Mutations in a nanobody designed against a Micrococcaceae acyl-CoA thioester hydrolase

Target, the hydrolase or possibly one domain of it: MHTVSLQMRWGDLDQYRHVNNVRYVQYLEDARVRLMHQPISDFAPDHPRGGDTLWDLIGPGKLAFIARQEIEYREATGYSTEPLEVRIGVSSLGASSFDYACEILSEGRLKVVAEVSVVLVDEGTGRPVRLPEALRDALAALSCPPVSLRRRRGAS

Starting nanobody (VHH, 125 residues): QVQLVESGGGVVQTGDSLMLSCTVSGHTSSVKVVGWFRQTPRKQREFVAAIYVGSDFEIYGNSVKGRFTVSRDNAKNMVYLRMNSLKPEDTAVYFCAVRLSTGGSFKTAERYNYWGQGTQVTVSS

Predicted structure:
């Protein structure tokens, strides 16, 4: 997994001084934004296009759209001056899609796990497009097991 | 509606520094990214820099990386572009722009929803 450090903000807290559950979705977005725009060499040092970004490998006229998010809140997060750590890897590679496995830690404690399904689409047609081989190779460098999600408690 | 006004353009010499400002007003709570682009008469619009408002994550075009810095003052709804070590090739009209989404590359001008009028920067030899 690749790790992104994020600073929490006072405005992220609810009236009980815990991180609002909605804010975790924003932390997951921030981690994806950074991963998609940083040099590939930061997580795949031997990639032949290491100076490019994942967006450069995708090229123009494409969108990466979130098809599904599964989030499990393990423990409430109080305010900390230490950065949040978001661990992000790729748990699945499909033909036109891939899944991120994500973990959010505060002060070394696991707070949230998530699986995020992304579909690559053509902007003009809206149809799924195949992941380019260079993109698949870069994402494969982030390969990891799926996060463990529990569904015994029902919906929500 | 989001309104954008650039300022700070002018004529400078090679090697000089200049700071551009972008005032962002209107429905600013929906803004996800503020970007800077530049245009010359003979070239396509070029991505310069962007800042993601969620965490102030900064992105730079290859031709300006290491020389230009984008920053934000959230309290004033201002975004800045500090341009150091200016070259004649940096001569252009500079635009700030806003996008309301993060689902595509921040370098893609077509995905920016609102644009300023632009400010001229001229770098003399």
């Amino acid at each position: 997994m690749h790790t992104v450090s994020l600073q929490m903000r006072w405005g992220d807290l609810d009236q009980y001084r815990h991180v609002n559950n909605v804010r975790y979705v924003q932390y997951l977005e921030d981690a994806r934004v950074r991963l998609m725009h940083q040099p590939i060499s930061d997580f795949a040092p031997d990639h032949p296009r290491g100076g490019d970004t994942l967006w450069d490998l995708i090229g123009p006229g494409k969108l990466a759209f979130i098809a599904r998010q599964e989030i499990e809140y393990r423990e409430a997060t109080g305010y900390s001056t230490e950065p949040l750590e978001v661990r992000i890897g790729v748990s699945s590679l499909g033909a036109s899609s891939f899944d991120y496995a994500c973990e959010i830690l505060s002060e070394g404690r696991l707070k949230v796990v998530a699986e995020v399904s992304v579909v690559l689409v053509d902007e003009g047609t809206g149809r799924p497009v195949r992941l380019p081989e260079a993109l698949r190779d870069a994402l494969a460098a982030l390969s990891c097991p799926p996060v463990s999600l529990r569904r015994r408690r029902g919906a929500s | 509606q989001v309104q954008l006004v650039e300022s700070g353009g002018g004529v400078v010499q090679t090697g000089d520094s200049l700071m551009l400002s972008c005032t962002v007003s209107g429905h600013t709570s929906s803004v996800k990214v503020v970007g800077w682009f530049r245009q010359t008469p003979r070239k396509q619009r070029e991505f310069v820099a962007a800042i993601y408002v969620g965490s102030d994550f900064e992105i730079y075009g290859n031709s300006v990386k290491g020389r230009f810095t984008v920053s934000r003052d959230n309290a004033k709804n201002m975004v800045y572009l500090r341009m150091n070590s200016l070259k004649p090739e940096d001569t252009a009209v500079y635009f700030c722009a806003v996008r309301l989404s993060t689902g595509g590359s921040f370098k893609t001008a077509e995905r920016y929803n609102y644009w300023g009028q632009g400010t001229q920067v001229t770098v003399s030899s």

The site centred on the target's helical residues Gln26, Glu29, Asp30, Val33, Arg34 and His37. It also took in helical Trp55 and Asp56, strand residues Lys62 to Phe65, and loop residues Arg9 and Glu123. All structures and binding outcomes came from prediction, and none was measured.

Numbering is sequential along each chain and follows no antibody scheme. Mutations were always in the nanobody. Each step was compared with the baseline, the best design up to that point.

The first step combined Ser55Gly and Ile59Pro in CDR2 and was predicted to weaken binding. Ser55 had hydrogen-bonded to the target's Asp30 and Arg34, and Ile59 had packed against its His37. Neither replacement kept a steady contact, although the binder's Tyr52 gained a hydrogen bond to Asp30 and its Lys107 a salt bridge to the target's Asp56. Glycine and proline also alter backbone flexibility, and their effects could not be separated.

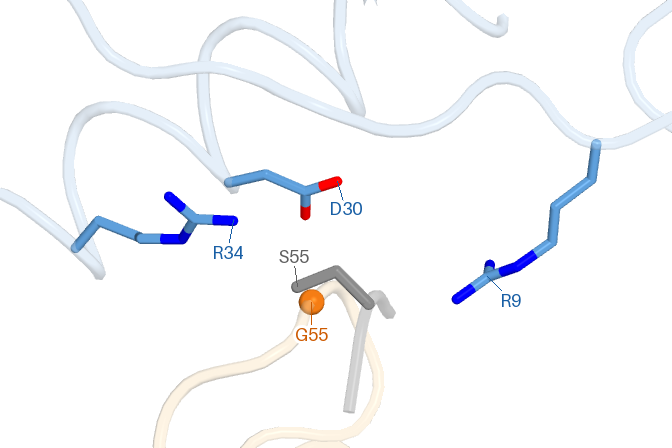
Ser55Gly near target Arg9, Asp30 and Arg34, with the old side chain in gray, the new in orange and target residues in blue. Throughout, dashed lines are the polar contacts of just the one model drawn; the text follows the consensus of the predictions, so the two can differ.

Ser55Leu with Phe57Asn, also in CDR2, came out behind in the prediction. Leu55 traded serine's hydrogen bonds for packing on the target's Leu6 and Asp30. Phe57 had covered Val33, Arg34 and His37, whereas Asn57 reached only Arg34, with packing and a hydrogen bond. The binder's Phe106 also lost its backbone hydrogen bond to His37. Reduced coverage of the helix may have contributed.

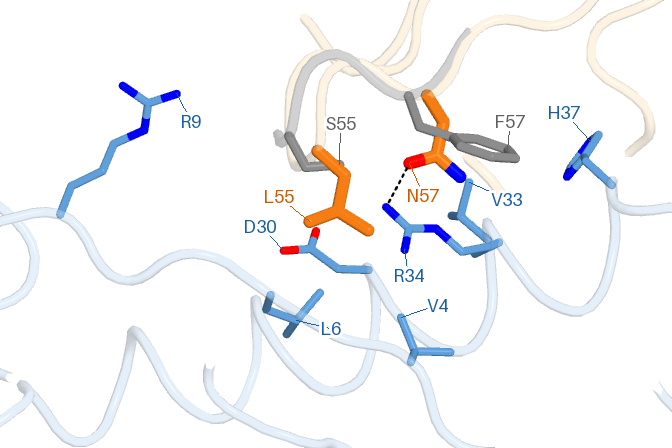
Ser55Leu and Phe57Asn with target residues including Leu6, Asp30, Val33, Arg34 and His37.

With Phe57Ala and the CDR3 mutation Arg111Pro, predicted affinity decreased. Alanine only grazed Arg34, while proline gave up arginine's packing on the target's Leu63 and its salt bridge with Glu123. Either loss could have explained the result.

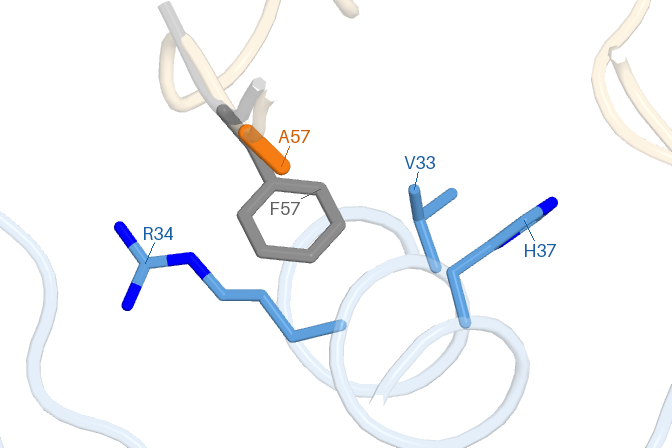
Phe57Ala beside target Val33, Arg34 and His37.

Phe57Tyr left predicted affinity about the same, and the starting design remained the baseline. The ring still lay against Arg34 and His37 but no longer against Val33. The binder's Tyr52 gained a hydrogen bond to Asp30 while Ser55 lost its bonds to Asp30 and Arg34, suggesting that the serine's were dispensable.

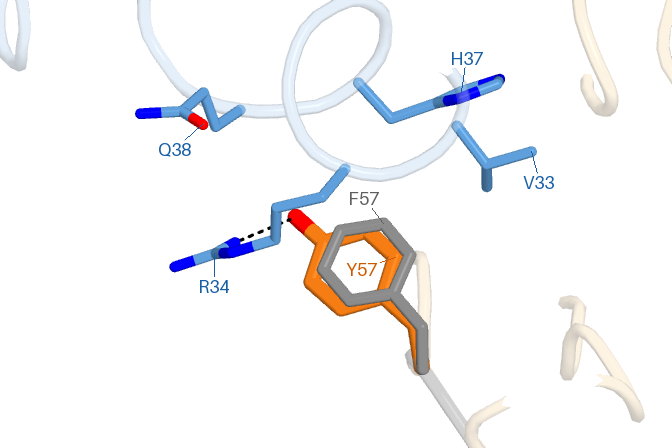
Phe57Tyr beside target Val33, Arg34, His37 and Gln38.

Tyr52Asp with Gly54Tyr, both in CDR2, came out about level in the prediction and was not kept. Tyr52 had hydrogen-bonded to the target's Glu29 and packed on Asp30 and Val33, whereas Asp52 merely set a negative charge near Asp30. Tyr54 kept glycine's backbone hydrogen bond to Arg9, added a hydrogen bond to Asp12 and packed on Gln26 and Asp30. Elsewhere, the CDR1 residue Lys32 lost its salt bridge with Glu29, and Ser55 lost its hydrogen bonds.

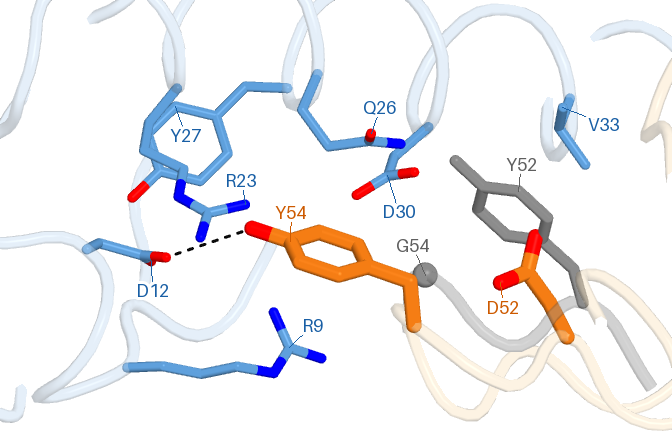
Gly54Tyr and Tyr52Asp with target residues including Arg9, Asp12, Gln26, Asp30 and Val33.

Tyr52Asp alone was expected to give a weaker binder. The ring's contacts again gave way to a carboxylate near Asp30, where repulsion was likely, and the binder's Ser55 and Phe57 lost contacts too. By comparison, Tyr54 appeared to have offset this cost in the previous step.

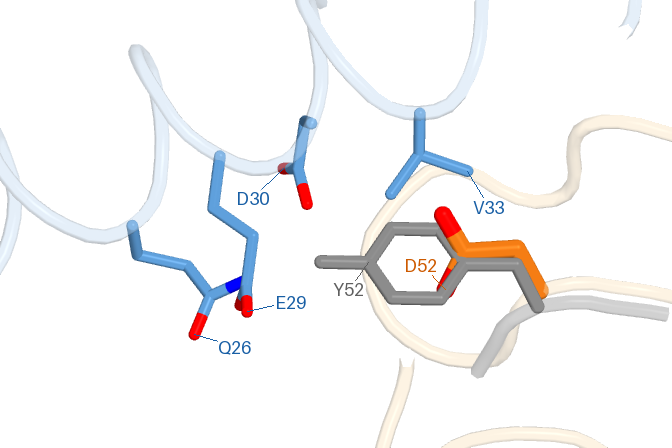
Tyr52Asp beside target Gln26, Glu29, Asp30 and Val33.

Phe57Met was predicted to strengthen binding and became the baseline. Methionine packed on Val33, Arg34 and His37, just as phenylalanine had. The binder's Tyr52 gained hydrogen bonds to Gln26 and Asp30, while Ser55 lost its own. The flexible side chain may have let CDR2 settle differently against the helix.

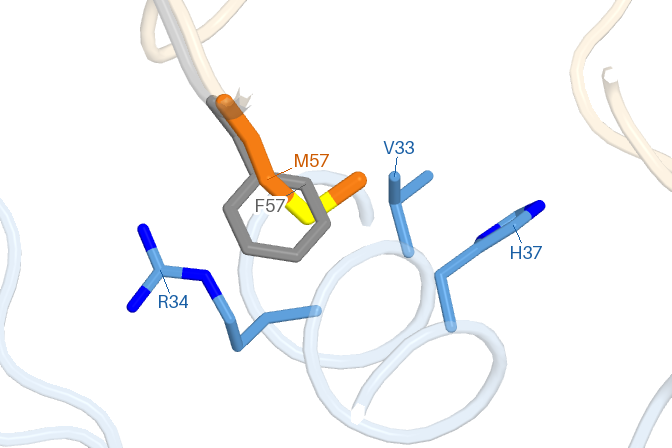
Phe57Met beside target Val33, Arg34 and His37.

Adding Gly54Ser increased predicted affinity, and the mutation was carried forward. Serine preserved the backbone hydrogen bond to Arg9, hydrogen-bonded to Gln26 and Asp30, and packed on Gln26. Its small hydroxyl side chain probably suited a polar patch that glycine could not reach.

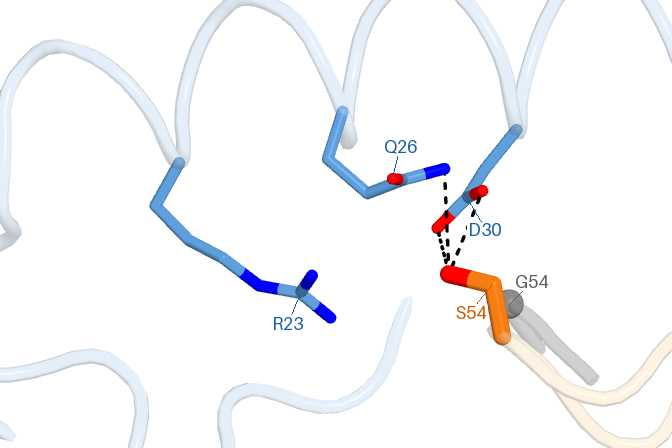
Gly54Ser beside target Arg23, Gln26 and Asp30.

Met57Asp with Gly103Asp came out ahead in the prediction, and both entered the baseline. Asp57 gave up packing on Val33 and His37 but stayed against Arg34 and formed a salt bridge with it. In CDR3, Asp103 simply kept glycine's hydrogen bond to the backbone of the target's Ala64. The salt bridge offered a plausible explanation, but neither mutation was made alone.

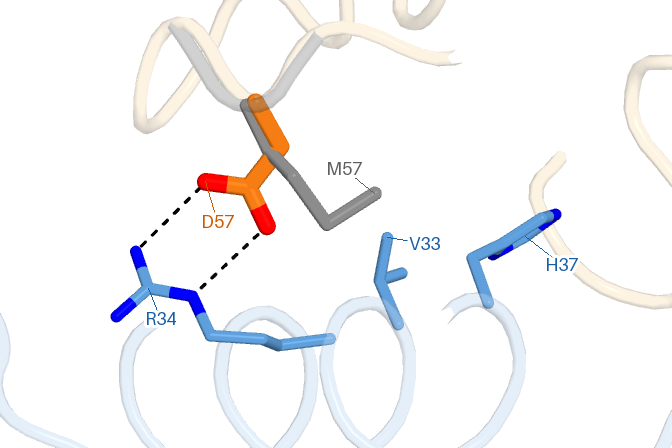
Met57Asp beside target Val33, Arg34 and His37.

The design carrying Phe106Tyr in CDR3 was predicted to bind more weakly. Both rings packed on Val33 and His37, and the binder even gained a hydrogen bond from Tyr52 to Glu29 and a salt bridge from Lys107 to the target's Asp56. The contacts did not explain the decline, though a partly buried hydroxyl may have been costly.

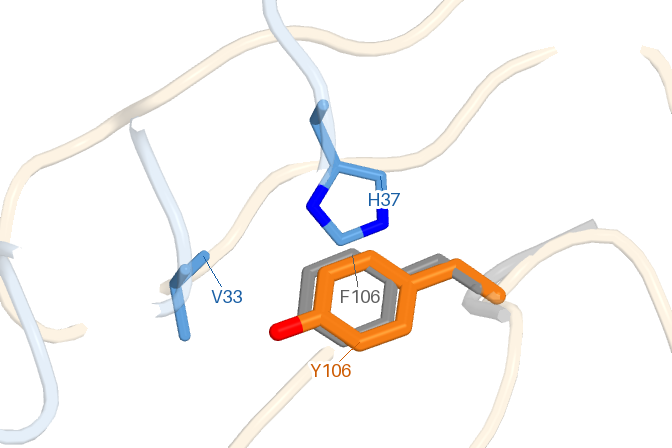
Phe106Tyr beside target Val33 and His37.

Asp57Asn was expected to yield a weaker binder. The neutral amide replaced the packing and salt bridge at Arg34 with a hydrogen bond. Since the side chains are nearly the same size, this suggested that a short residue here benefited from a negative charge.

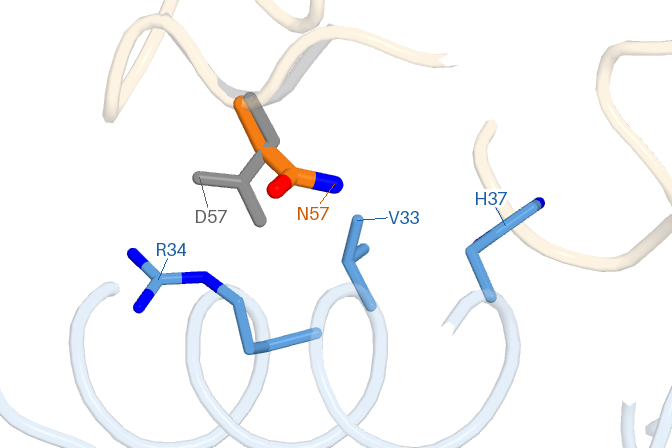
Asp57Asn beside target Val33, Arg34 and His37.

Predicted affinity was essentially unchanged by Thr102Val in CDR3, and the baseline stood. The similarly shaped valine kept threonine's packing on Glu29 and Val33 but could not hydrogen-bond to Glu29, which gained a bond from the binder's Tyr52 instead. Shape seemed to matter more than the hydroxyl.

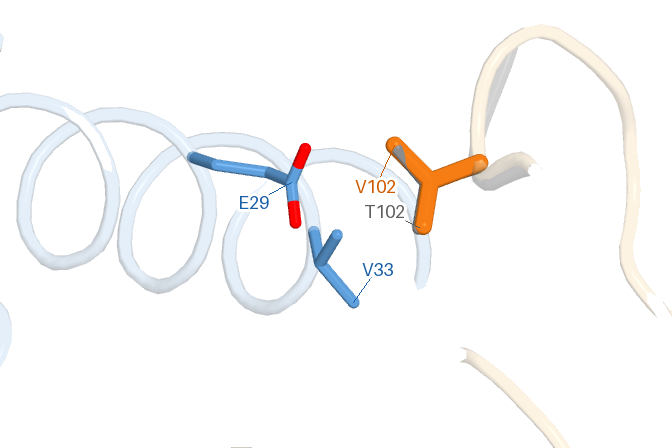
Thr102Val beside target Glu29 and Val33.

Tyr52Gln came out behind in the prediction. Glutamine kept a hydrogen bond to Asp30 and packing on Val33, but lost the bond to Gln26 and the packing on Asp30. The binder's Asp56 gained a salt bridge with Arg9, yet Lys32 and Thr102 lost contacts with Glu29, and Asp103 lost its backbone bond to Ala64. These scattered losses suggested that the ring helped position the other loops.

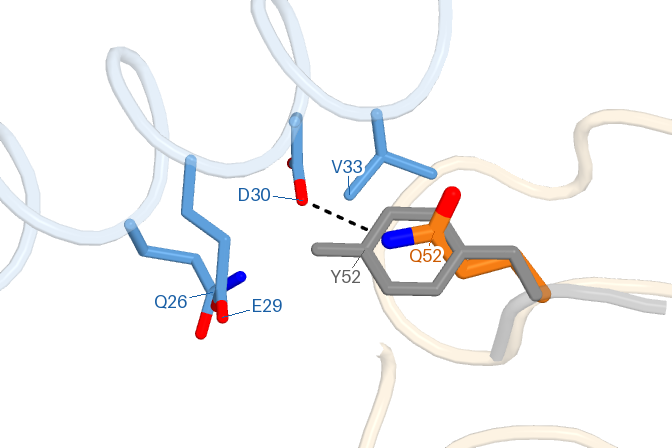
Tyr52Gln beside target Gln26, Glu29, Asp30 and Val33.

Asp57Tyr with Thr102Val made little difference to predicted binding and was not retained. Tyr57 packed on Arg34 without a salt bridge, and Val102 again kept its packing while Tyr52 took up hydrogen bonding to Glu29. Since Thr102Val alone had been neutral, aromatic packing on the arginine apparently could stand in for the charge pair.

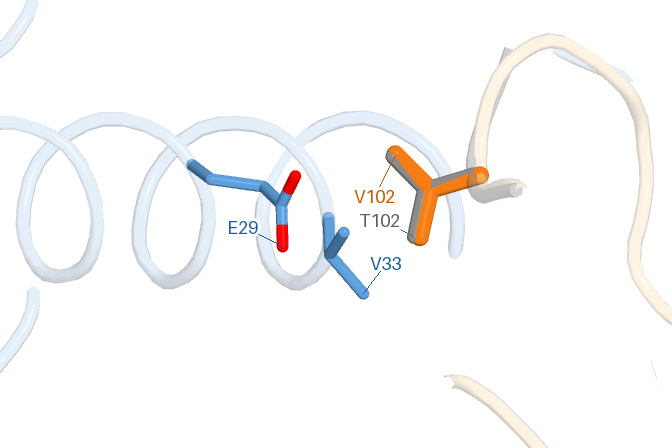
Thr102Val beside target Glu29 and Val33.

Ser54Thr with Thr102Ser was predicted to weaken binding greatly. Thr54 lost serine's hydrogen bonds and scarcely reached Arg9, Gln26 or Asp30. Ser102 still hydrogen-bonded to Glu29 but no longer packed on it or Val33, and the binder's Arg111 lost its packing on Leu63. Because the larger tyrosine had been accommodated at position 54, branching near the backbone was a likelier problem there than size. Lost packing at position 102 could equally have been responsible.

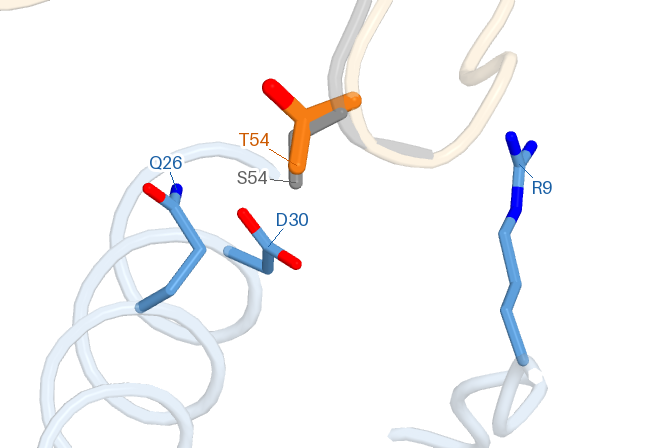
Ser54Thr beside target Arg9, Gln26 and Asp30.

The best design carried Gly54Ser, Phe57Asp and Gly103Asp. It was predicted to bind far more tightly than the starting nanobody, and its interface was modelled with confidence.

Final nanobody: QVQLVESGGGVVQTGDSLMLSCTVSGHTSSVKVVGWFRQTPRKQREFVAAIYVSSDDEIYGNSVKGRFTVSRDNAKNMVYLRMNSLKPEDTAVYFCAVRLSTDGSFKTAERYNYWGQGTQVTVSS

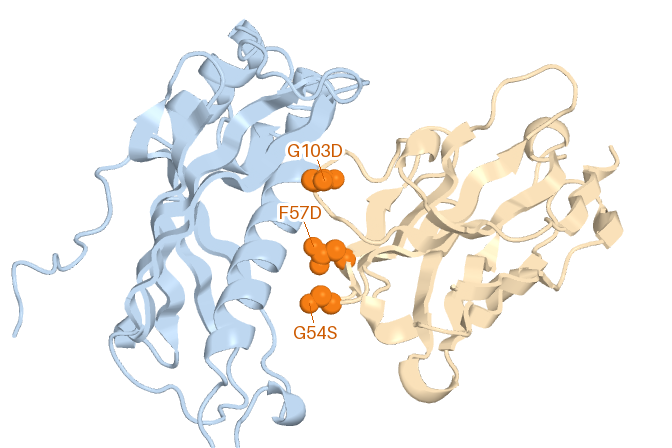
The final complex, with the target in pale blue, the binder in pale orange and side chains that differ from the start as orange spheres.

Overall, the predictions favored a binder that covered the target's Val33 and His37 while satisfying the polar residues around them. In CDR2, they preferred tyrosine at position 52 against Gln26, Asp30 and Val33, and serine at 54 for hydrogen bonding to Arg9, Gln26 and Asp30. Position 57 did best when it paired with Arg34, as aspartate did, or packed substantially against it, as methionine and tyrosine did. In CDR3, they favored threonine or valine at 102 and phenylalanine at 106.

The modelled interface also relied on salt bridges from the binder's Lys32 to Glu29 and Arg111 to Glu123, packing of Ile59 on His37 and Ser105 on Trp55, and the backbone bond from position 103 to Ala64, though their individual contributions were not isolated. The predictions disfavored aspartate or glutamine at 52, asparagine at 57 and tyrosine at 106. They also argued against combining threonine at 54 with serine at 102, and against the proline-containing pairs that stripped contacts from positions 59 and 111.